Nanobody designs against a Corynebacterium DUF5318 protein

A glutamate in a loop, beside a patch of aromatic and aliphatic side chains, marked the modelled nanobody site on this target, a DUF5318 domain-containing protein from Corynebacterium. All structures and binding outcomes were computed predictions rather than measurements.

Target sequence: MQYQNEISHQLARRQTLRQFRAGLVQKDTICDAEFILVTASKYHGHLADYPCPICGSEDLRVVLWVYGDEIGRAAGSARSEEEIEQLVKNGRQATVHTVEVCPTCKWNHLLKAETATAS

Starting nanobody: QVQLVESGGGLVQPGGSLRLSCAASGFSFFLYRMNWVRQPPGKGLEWVSDINQDGNKTTYVDSVEGRFTIIRDNDKKMVYLQMTSLKTEDTAVYYCAKDKPPGTSGGYEHEGQGTQVTVSS

This is the structural model for those sequences.
Amino acid sequence: MQYQNEISHQLARRQTLRQFRAGLVQKDTICDAEFILVTASKYHGHLADYPCPICGSEDLRVVLWVYGDEIGRAAGSARSEEEIEQLVKNGRQATVHTVEVCPTCKWNHLLKAETATAS
Amino acid sequence: QVQLVESGGGLVQPGGSLRLSCAASGFSFFLYRMNWVRQPPGKGLEWVSDINQDGNKTTYVDSVEGRFTIIRDNDKKMVYLQMTSLKTEDTAVYYCAKDKPPGTSGGYEHEGQGTQVTVSS
């Protein structure tokens, strides 16, 4: 499996955090992860290598969310890399969103979007 | 709690343009397809347009195709509807709506008050 067409959201993430630290946005407008994202991050995600940028929790997680017309009912769900590899195995494509989510304070942000394809 | 706040409506003459905005909060916006729907006076809700999660696939009801453009910004949690060549039959309250989660019945949910668009001579 290989990824292509990466769109990074790191600059937007940095700007949101600057606005939060400057008091220009309220915490509850950016810490709005819903239960399904938090739950999926625990079952299908992994711990981040860095703490939550809002609350400092060590429990910040990263999860992959898949989309696309070619993957049927798997679209709109969290998947492991191994599962994504199976989804694209027969020349299909999937869009993969890499998402960080804090189970403690409900911070969430899109880190990048990529297209997954078979190797 | 899901919040969708529509704005940008107004009174315009036929042939005019408007840009509607929808500010989203209380849910993980980038996980969902987003829609515009409208309610003309004395009628039920009518689906207008949708946009996929990364914004690169859009669909429209036939009556607005070529005149309306749906756009989303996942970083700002915004959905827009750029309307041009407006007609009197476009008069309605416009709502943005998120899709229901996968694995449920198809459809969409709107929560906002909507924004009034009136196209009149």
């Amino acid at each position: 499996m290989q990824y292509q067409n990466e769109i990074s959201h790191q600059l937007a993430r940095r700007q949101t955090l600057r606005q939060f630290r400057a008091g220009l946005v309220q915490k509850d407008t950016i810490c709005d992860a819903e239960f399904i994202l938090v739950t999926a991050s625990k079952y299908h995600g992994h711990l981040a290598d860095y703490p939550c940028p809002i609350c400092g929790s060590e429990d910040l997680r990263v999860v992959l969310w898949v989309y696309g017309d070619e993957i049927g009912r798997a679209a709109g769900s969290a998947r492991s890399e191994e599962e994504i590899e199976q989804l694209v195995k027969n020349g299909r494509q999937a869009t993969v969103h890499t998402v960080e989510v804090c189970p403690t304070c409900k911070w969430n942000h899109l880190l990048k979007a990529e297209t997954a394809t078979a190797s | 709690q899901v919040q969708l706040v529509e704005s940008g409506g107004g009174l315009v003459q036929p042939g005019g343009s408007l840009r509607l905005s929808c500010a989203a909060s209380g849910f993980s916006f980038f996980l969902y397809r987003m829609n515009w729907v409208r309610q003309p006076p004395g009628k039920g809700l009518e689906w207008v347009s949708d946009i996929n999660q990364d914004g690169n696939k859009t669909t429209y009801v036939d009556s607005v195709e070529g005149r309306f453009t749906i756009i989303r910004d996942n970083d700002k949690k915004m959905v827009y509807l750029q309307m041009t060549s407006l007609k009197t039959e476009d008069t309605a309250v416009y709502y943005c709506a998120k899709d229901k989660p996968p694995g449920t019945s198809g459809g969409y949910e709107h929560e906002g008050q909507g924004t009034q668009v009136t196209v009149s001579s």

Numbering runs sequentially along each chain, without an antibody scheme. Initially, binder S28 and Y32 hydrogen-bonded to that glutamate, E34. Binder F30 lay against target V99 and H109, binder L31 against target L37 and W65, and binder Q53 against target Y67. Binder K57 and K77 formed salt bridges with target D69 and D32, respectively. Every change was made in the binder, on the best design so far.

The first design combined F30->E + Y32->F + D54->S. F30 had covered target V99 and H109, Y32 had bonded to target E34, and D54 had grazed target T95 and H97. It ranked far lower than the start, with no reliable placement on the target. Putting charge on a nonpolar patch and removing the tyrosine hydroxyl were both plausible causes.

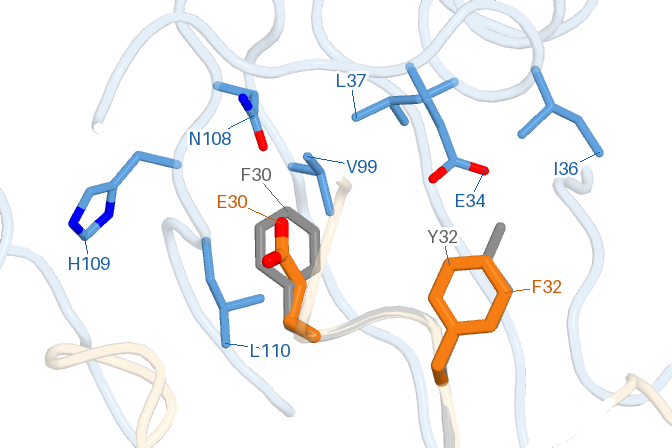
F30->E and Y32->F overlaid on the earlier pose, with old side chains gray, new ones orange and target residues, including E34, V99 and H109, blue. Dashes in these pictures mark polar contacts in a single prediction; the text goes by what most predictions agree on, which may be fewer bonds.

P101->L replaced a proline in the third binding loop that had no lasting target contact. This design ranked higher and was carried forward. Leucine made no steady contact either, but neighboring P102 now reached target I36, suggesting that the loop had settled differently.

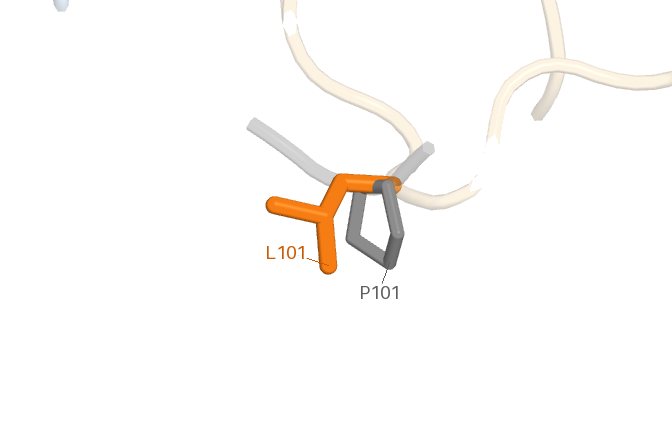
P101->L, with no target residue near enough to draw.

S28->T added a methyl group to a serine that, in the best design so far, hydrogen-bonded to target N108. The ranking was essentially unchanged, and serine stayed. Threonine lay against target E34 and bonded to its backbone and side chain. Possibly offsetting this, binder G26 lost its backbone bond to target D32, and binder F30 its contact with target H109.

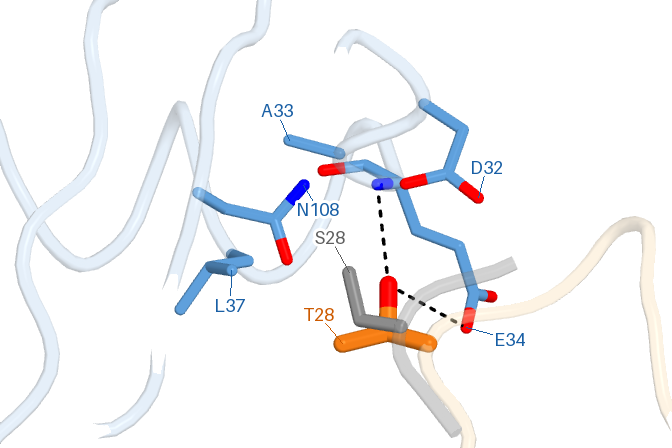
S28->T beside target D32, E34 and N108.

F27->K exchanged a ring that only brushed target D32 and E34 for a positive side chain. The design ranked lower. Lysine formed no salt bridge with either acid, and binder G26 lost its bond to D32, although binder D54 gained one to target T95. The ring may have mattered mainly in shaping its own loop.

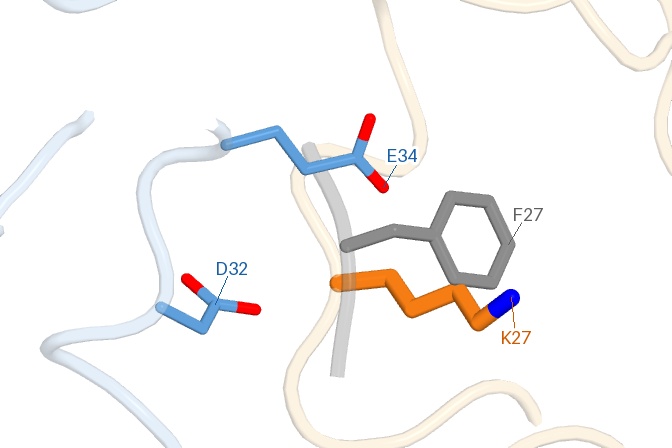
F27->K near target D32 and E34.

F27->A cut the same lightly touching ring back to a methyl group, and ranked lower too. The alanine backbone bonded to target D32, but this apparently could not make up for the missing bulk.

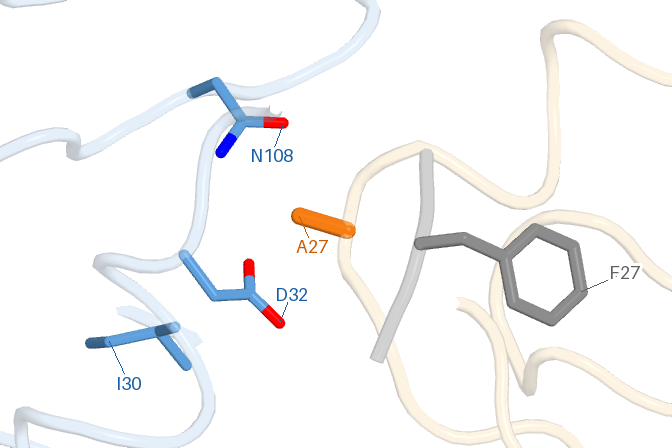
F27->A near target I30, D32 and N108, with the old binder overlaid on the new pose.

Q53->H altered the residue resting against target Y67. The two designs ranked about level, so glutamine remained. Histidine kept that contact, and the backbone of binder L31 gained a bond to Y67. Either side chain seemed able to cover the tyrosine.

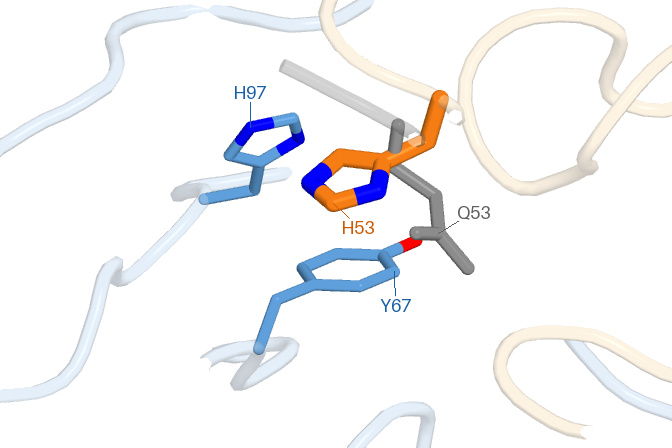
Q53->H beside target Y67 and H97.

Next came S28->T + R33->G + T104->G. S28 had bonded to target N108, R33 had no stable partner, and T104 had skimmed target A75. The combination ranked higher and became the best design so far. T28 again engaged target E34, while neither glycine made steady contact. Binder L31 gained a backbone bond to target Y67 and binder P102 met target G76, though binder G26 let go of target D32. Since threonine alone had been neutral, one or both glycines probably contributed, perhaps by letting the loops adjust.

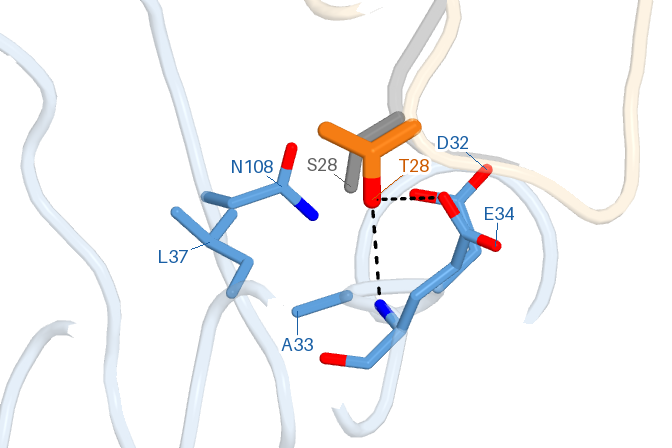
S28->T among target D32, A33, E34, L37 and N108.

L31->V + K57->H + P102->T changed residues that touched target W65 and Y67, D69, and G76, respectively. The result ranked far lower, and no dependable complex was predicted. A shorter side chain at 31 or loss of the lysine's salt bridge could have been responsible, but the effects were not separated.

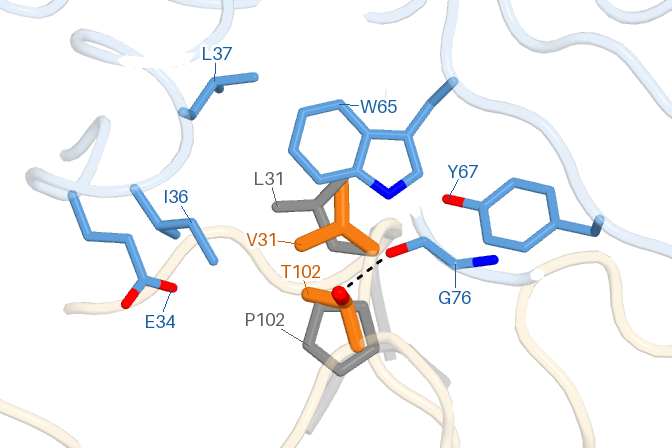
P102->T and L31->V near target I36, W65, Y67 and G76.

With F27->R, arginine replaced the ring at the fringe of target D32 and E34. This ranked lower. Arginine bonded to D32 only through its backbone, so the added charge seemed to offer nothing in return for the ring.

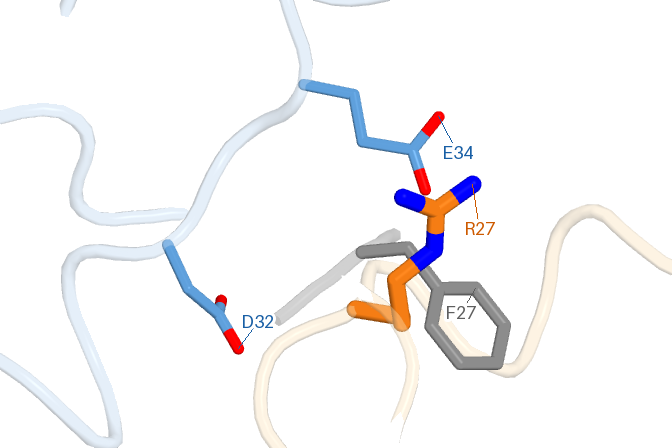
F27->R beside target D32 and E34.

F27->E put an acid in place of that same glancing contact. It ranked far lower and yielded no trustworthy pose. Repulsion from target D32 and E34 may have compounded the loss of the ring.

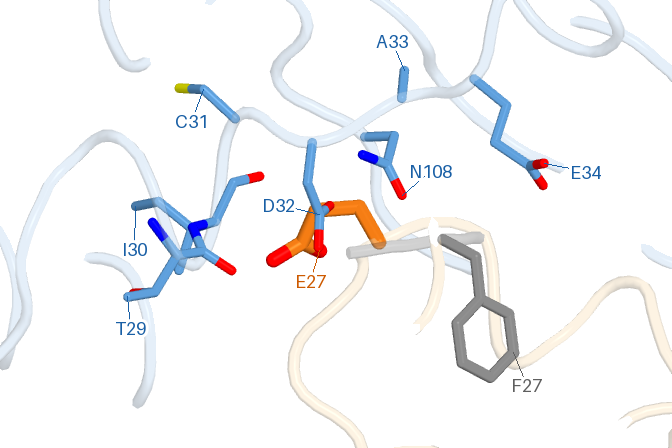
F27->E overlaid on the earlier pose, near target T29, D32 and E34.

In F30->S + L31->M + D54->Y, the outgoing F30 had touched target V99 and H109, L31 had met target W65 and Y67, and D54 had bonded to target H97. The design ranked far lower, and its position on the target was uncertain. Serine would leave the nonpolar patch uncovered, although either accompanying change might also have hurt.

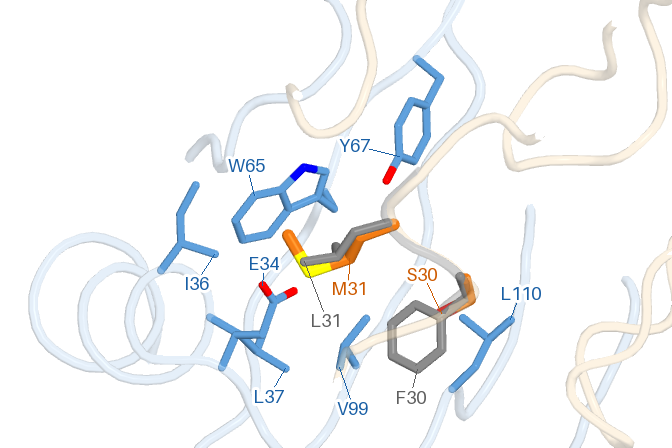
L31->M and F30->S overlaid on the earlier pose, near target W65, Y67, V99 and L110.

P102->M replaced the proline lying against target G76. The change ranked lower, even though methionine reached target I36 and W65 as well as G76. The contacts did not explain this; proline's rigidity may have been worth more than the extra reach.

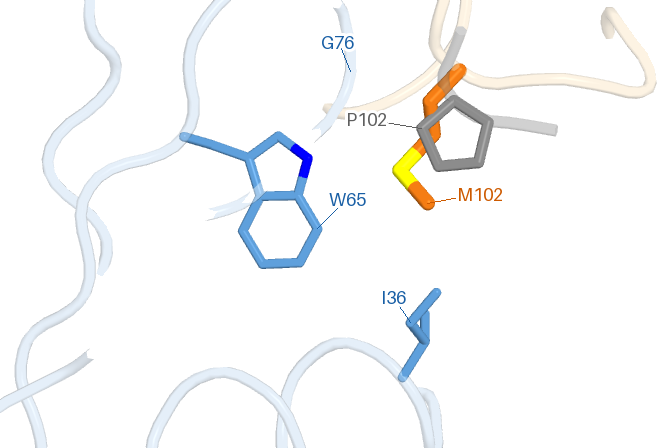
P102->M with target I36, W65 and G76.

Y108->F removed the hydroxyl from a binder tyrosine with no persistent target contact. The design ranked higher, and the change was kept. Phenylalanine also lacked a steady partner, while binder D75 lost its bond to target H9 and its contact with target A12. Nothing in these contacts accounted for the gain.

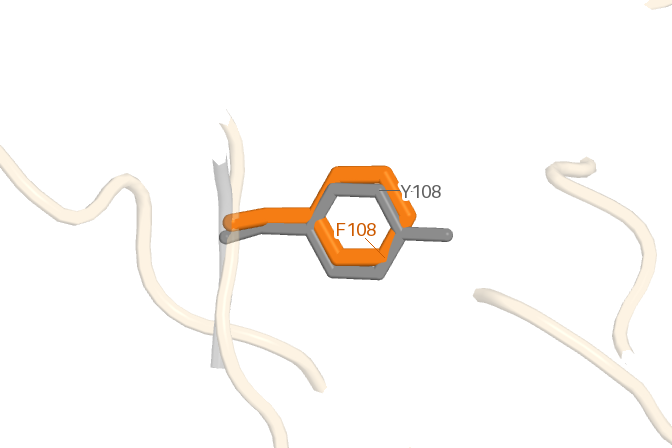
Y108->F, with no target residue within drawing range.

L31->I reshaped a leucine that lay against target I36 and W65 and bonded through its backbone to target Y67. The isomer ranked far lower. It kept only the W65 contact, and binder T28 lost a bond to target E34, despite new contacts from the binder to target L37 and H9. Branching next to the backbone probably fitted this spot poorly.

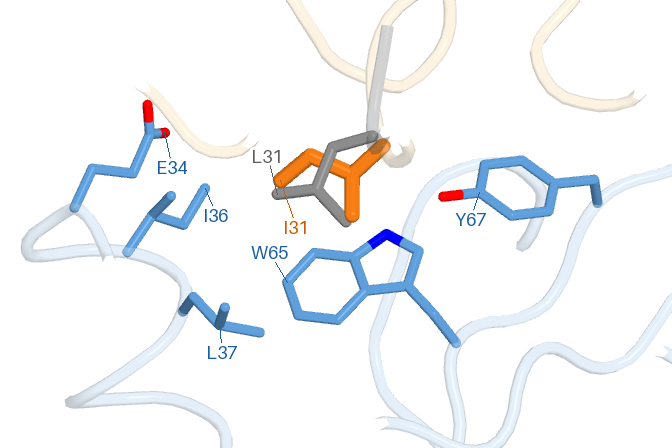
L31->I among target I36, L37, W65 and Y67.

Y32->G removed a side chain that both rested on target E34 and hydrogen-bonded to it. Without it the design ranked far lower. Glycine made no lasting contact, and binder T28 lost part of its bonding to E34 while meeting target L37. The tyrosine likely helped hold the glutamate and the binder loop together.

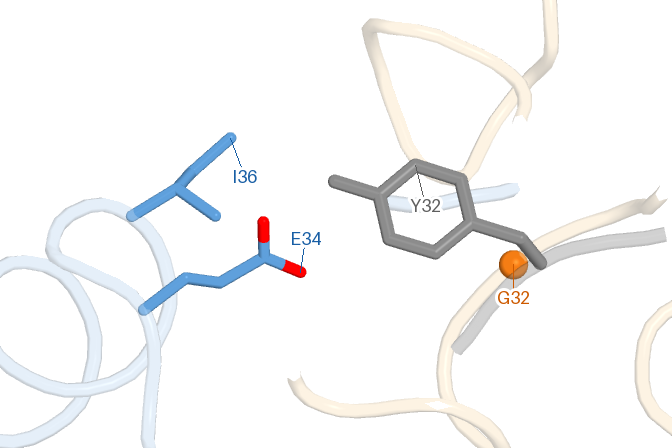
Y32->G beside target E34 and I36.

T28->S + L31->F + G107->E followed. T28 had engaged target E34, L31 had touched target I36, W65 and Y67, and G107 had no regular partner. This set ranked far lower. Serine turned to target N108, phenylalanine traded target I36 for L37, and the new glutamate found no steady contact. Lost bonding to E34 and extra bulk at 31 were both possible explanations.

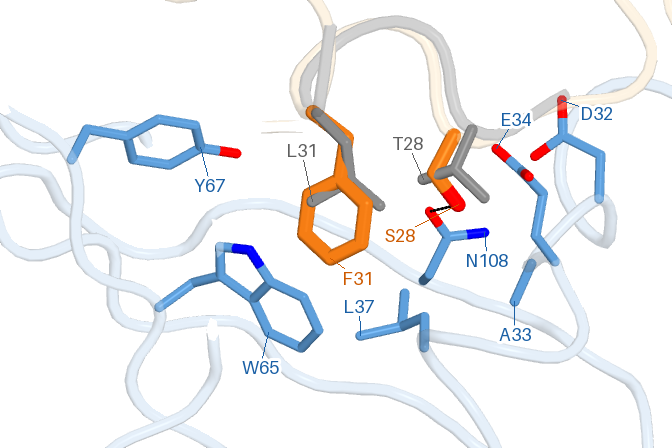
T28->S and L31->F near target E34, L37, W65 and N108.

F27->W + F30->W + G103->D enlarged residues in the first and third loops. F27 had by now rested on target E34, F30 on target V99, H109 and L110, and G103 had grazed target Y67, A75 and G76. The design ranked far lower. W30 spread onto target L37 and W65 and bonded to target N108, but W27 and D103 hardly reached the target. Amid other shifts, binder T28 lost a bond to target E34, as did binder D54 to target H97. The larger residues may together have displaced the loops.

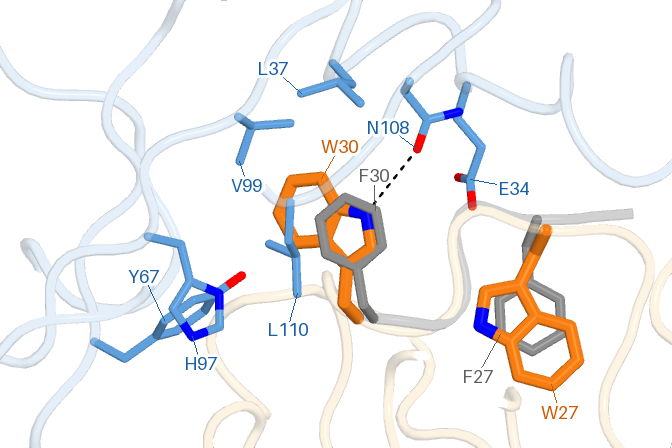
F30->W and F27->W among target E34, L37, V99, N108 and L110.

G103->W placed a large ring where glycine had skirted target Y67, A75 and G76. It ranked far lower than the best design so far. Tryptophan only brushed A75 and G76. Binder T28 lost a bond to target E34, the backbone bond to Y67 passed from binder L31 to F30, and binder D54 switched from target H97 to T95. This suggested that the loop needed glycine's small size or flexibility.

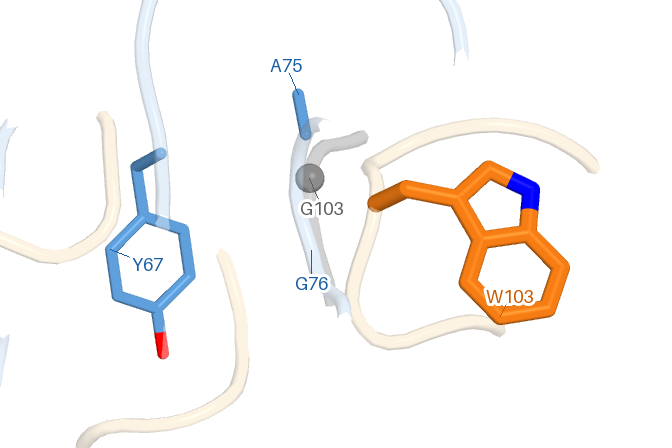
G103->W beside target Y67, A75 and G76.

The best design overall carried S28->T + R33->G + P101->L + T104->G + Y108->F. It ranked far higher than the start, and its interface was predicted with moderate confidence.

Final nanobody: QVQLVESGGGLVQPGGSLRLSCAASGFTFFLYGMNWVRQPPGKGLEWVSDINQDGNKTTYVDSVEGRFTIIRDNDKKMVYLQMTSLKTEDTAVYYCAKDKLPGGSGGFEHEGQGTQVTVSS

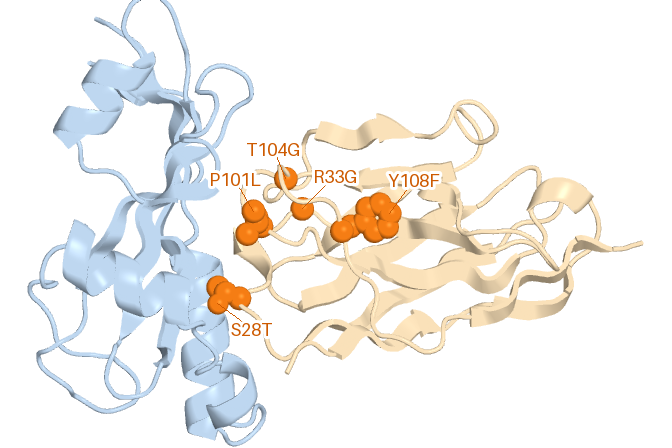
The whole final complex, with the target pale blue, the binder pale orange and side chains that differ from the start as orange spheres.

The predictions favored a binder that held target E34 with the hydroxyl-bearing T28 and Y32, with phenylalanine alongside at 27. They favored nonpolar cover next to it, from binder F30 over target V99, H109 and L110, and specifically leucine at 31 against target I36 and W65. Glutamine or histidine at 53 suited target Y67. Binder D54, K57 and K77 supplied polar partners for target H97, D69 and D32, though none was tested alone. In the third loop, the preference was for leucine at 101, proline at 102, glycine at 103 and phenylalanine at 108, with 101 and 108 apparently acting indirectly. The predictions disfavored a charged or very small residue at 27, isoleucine at 31, loss of the tyrosine at 32, and added bulk at 102 or 103.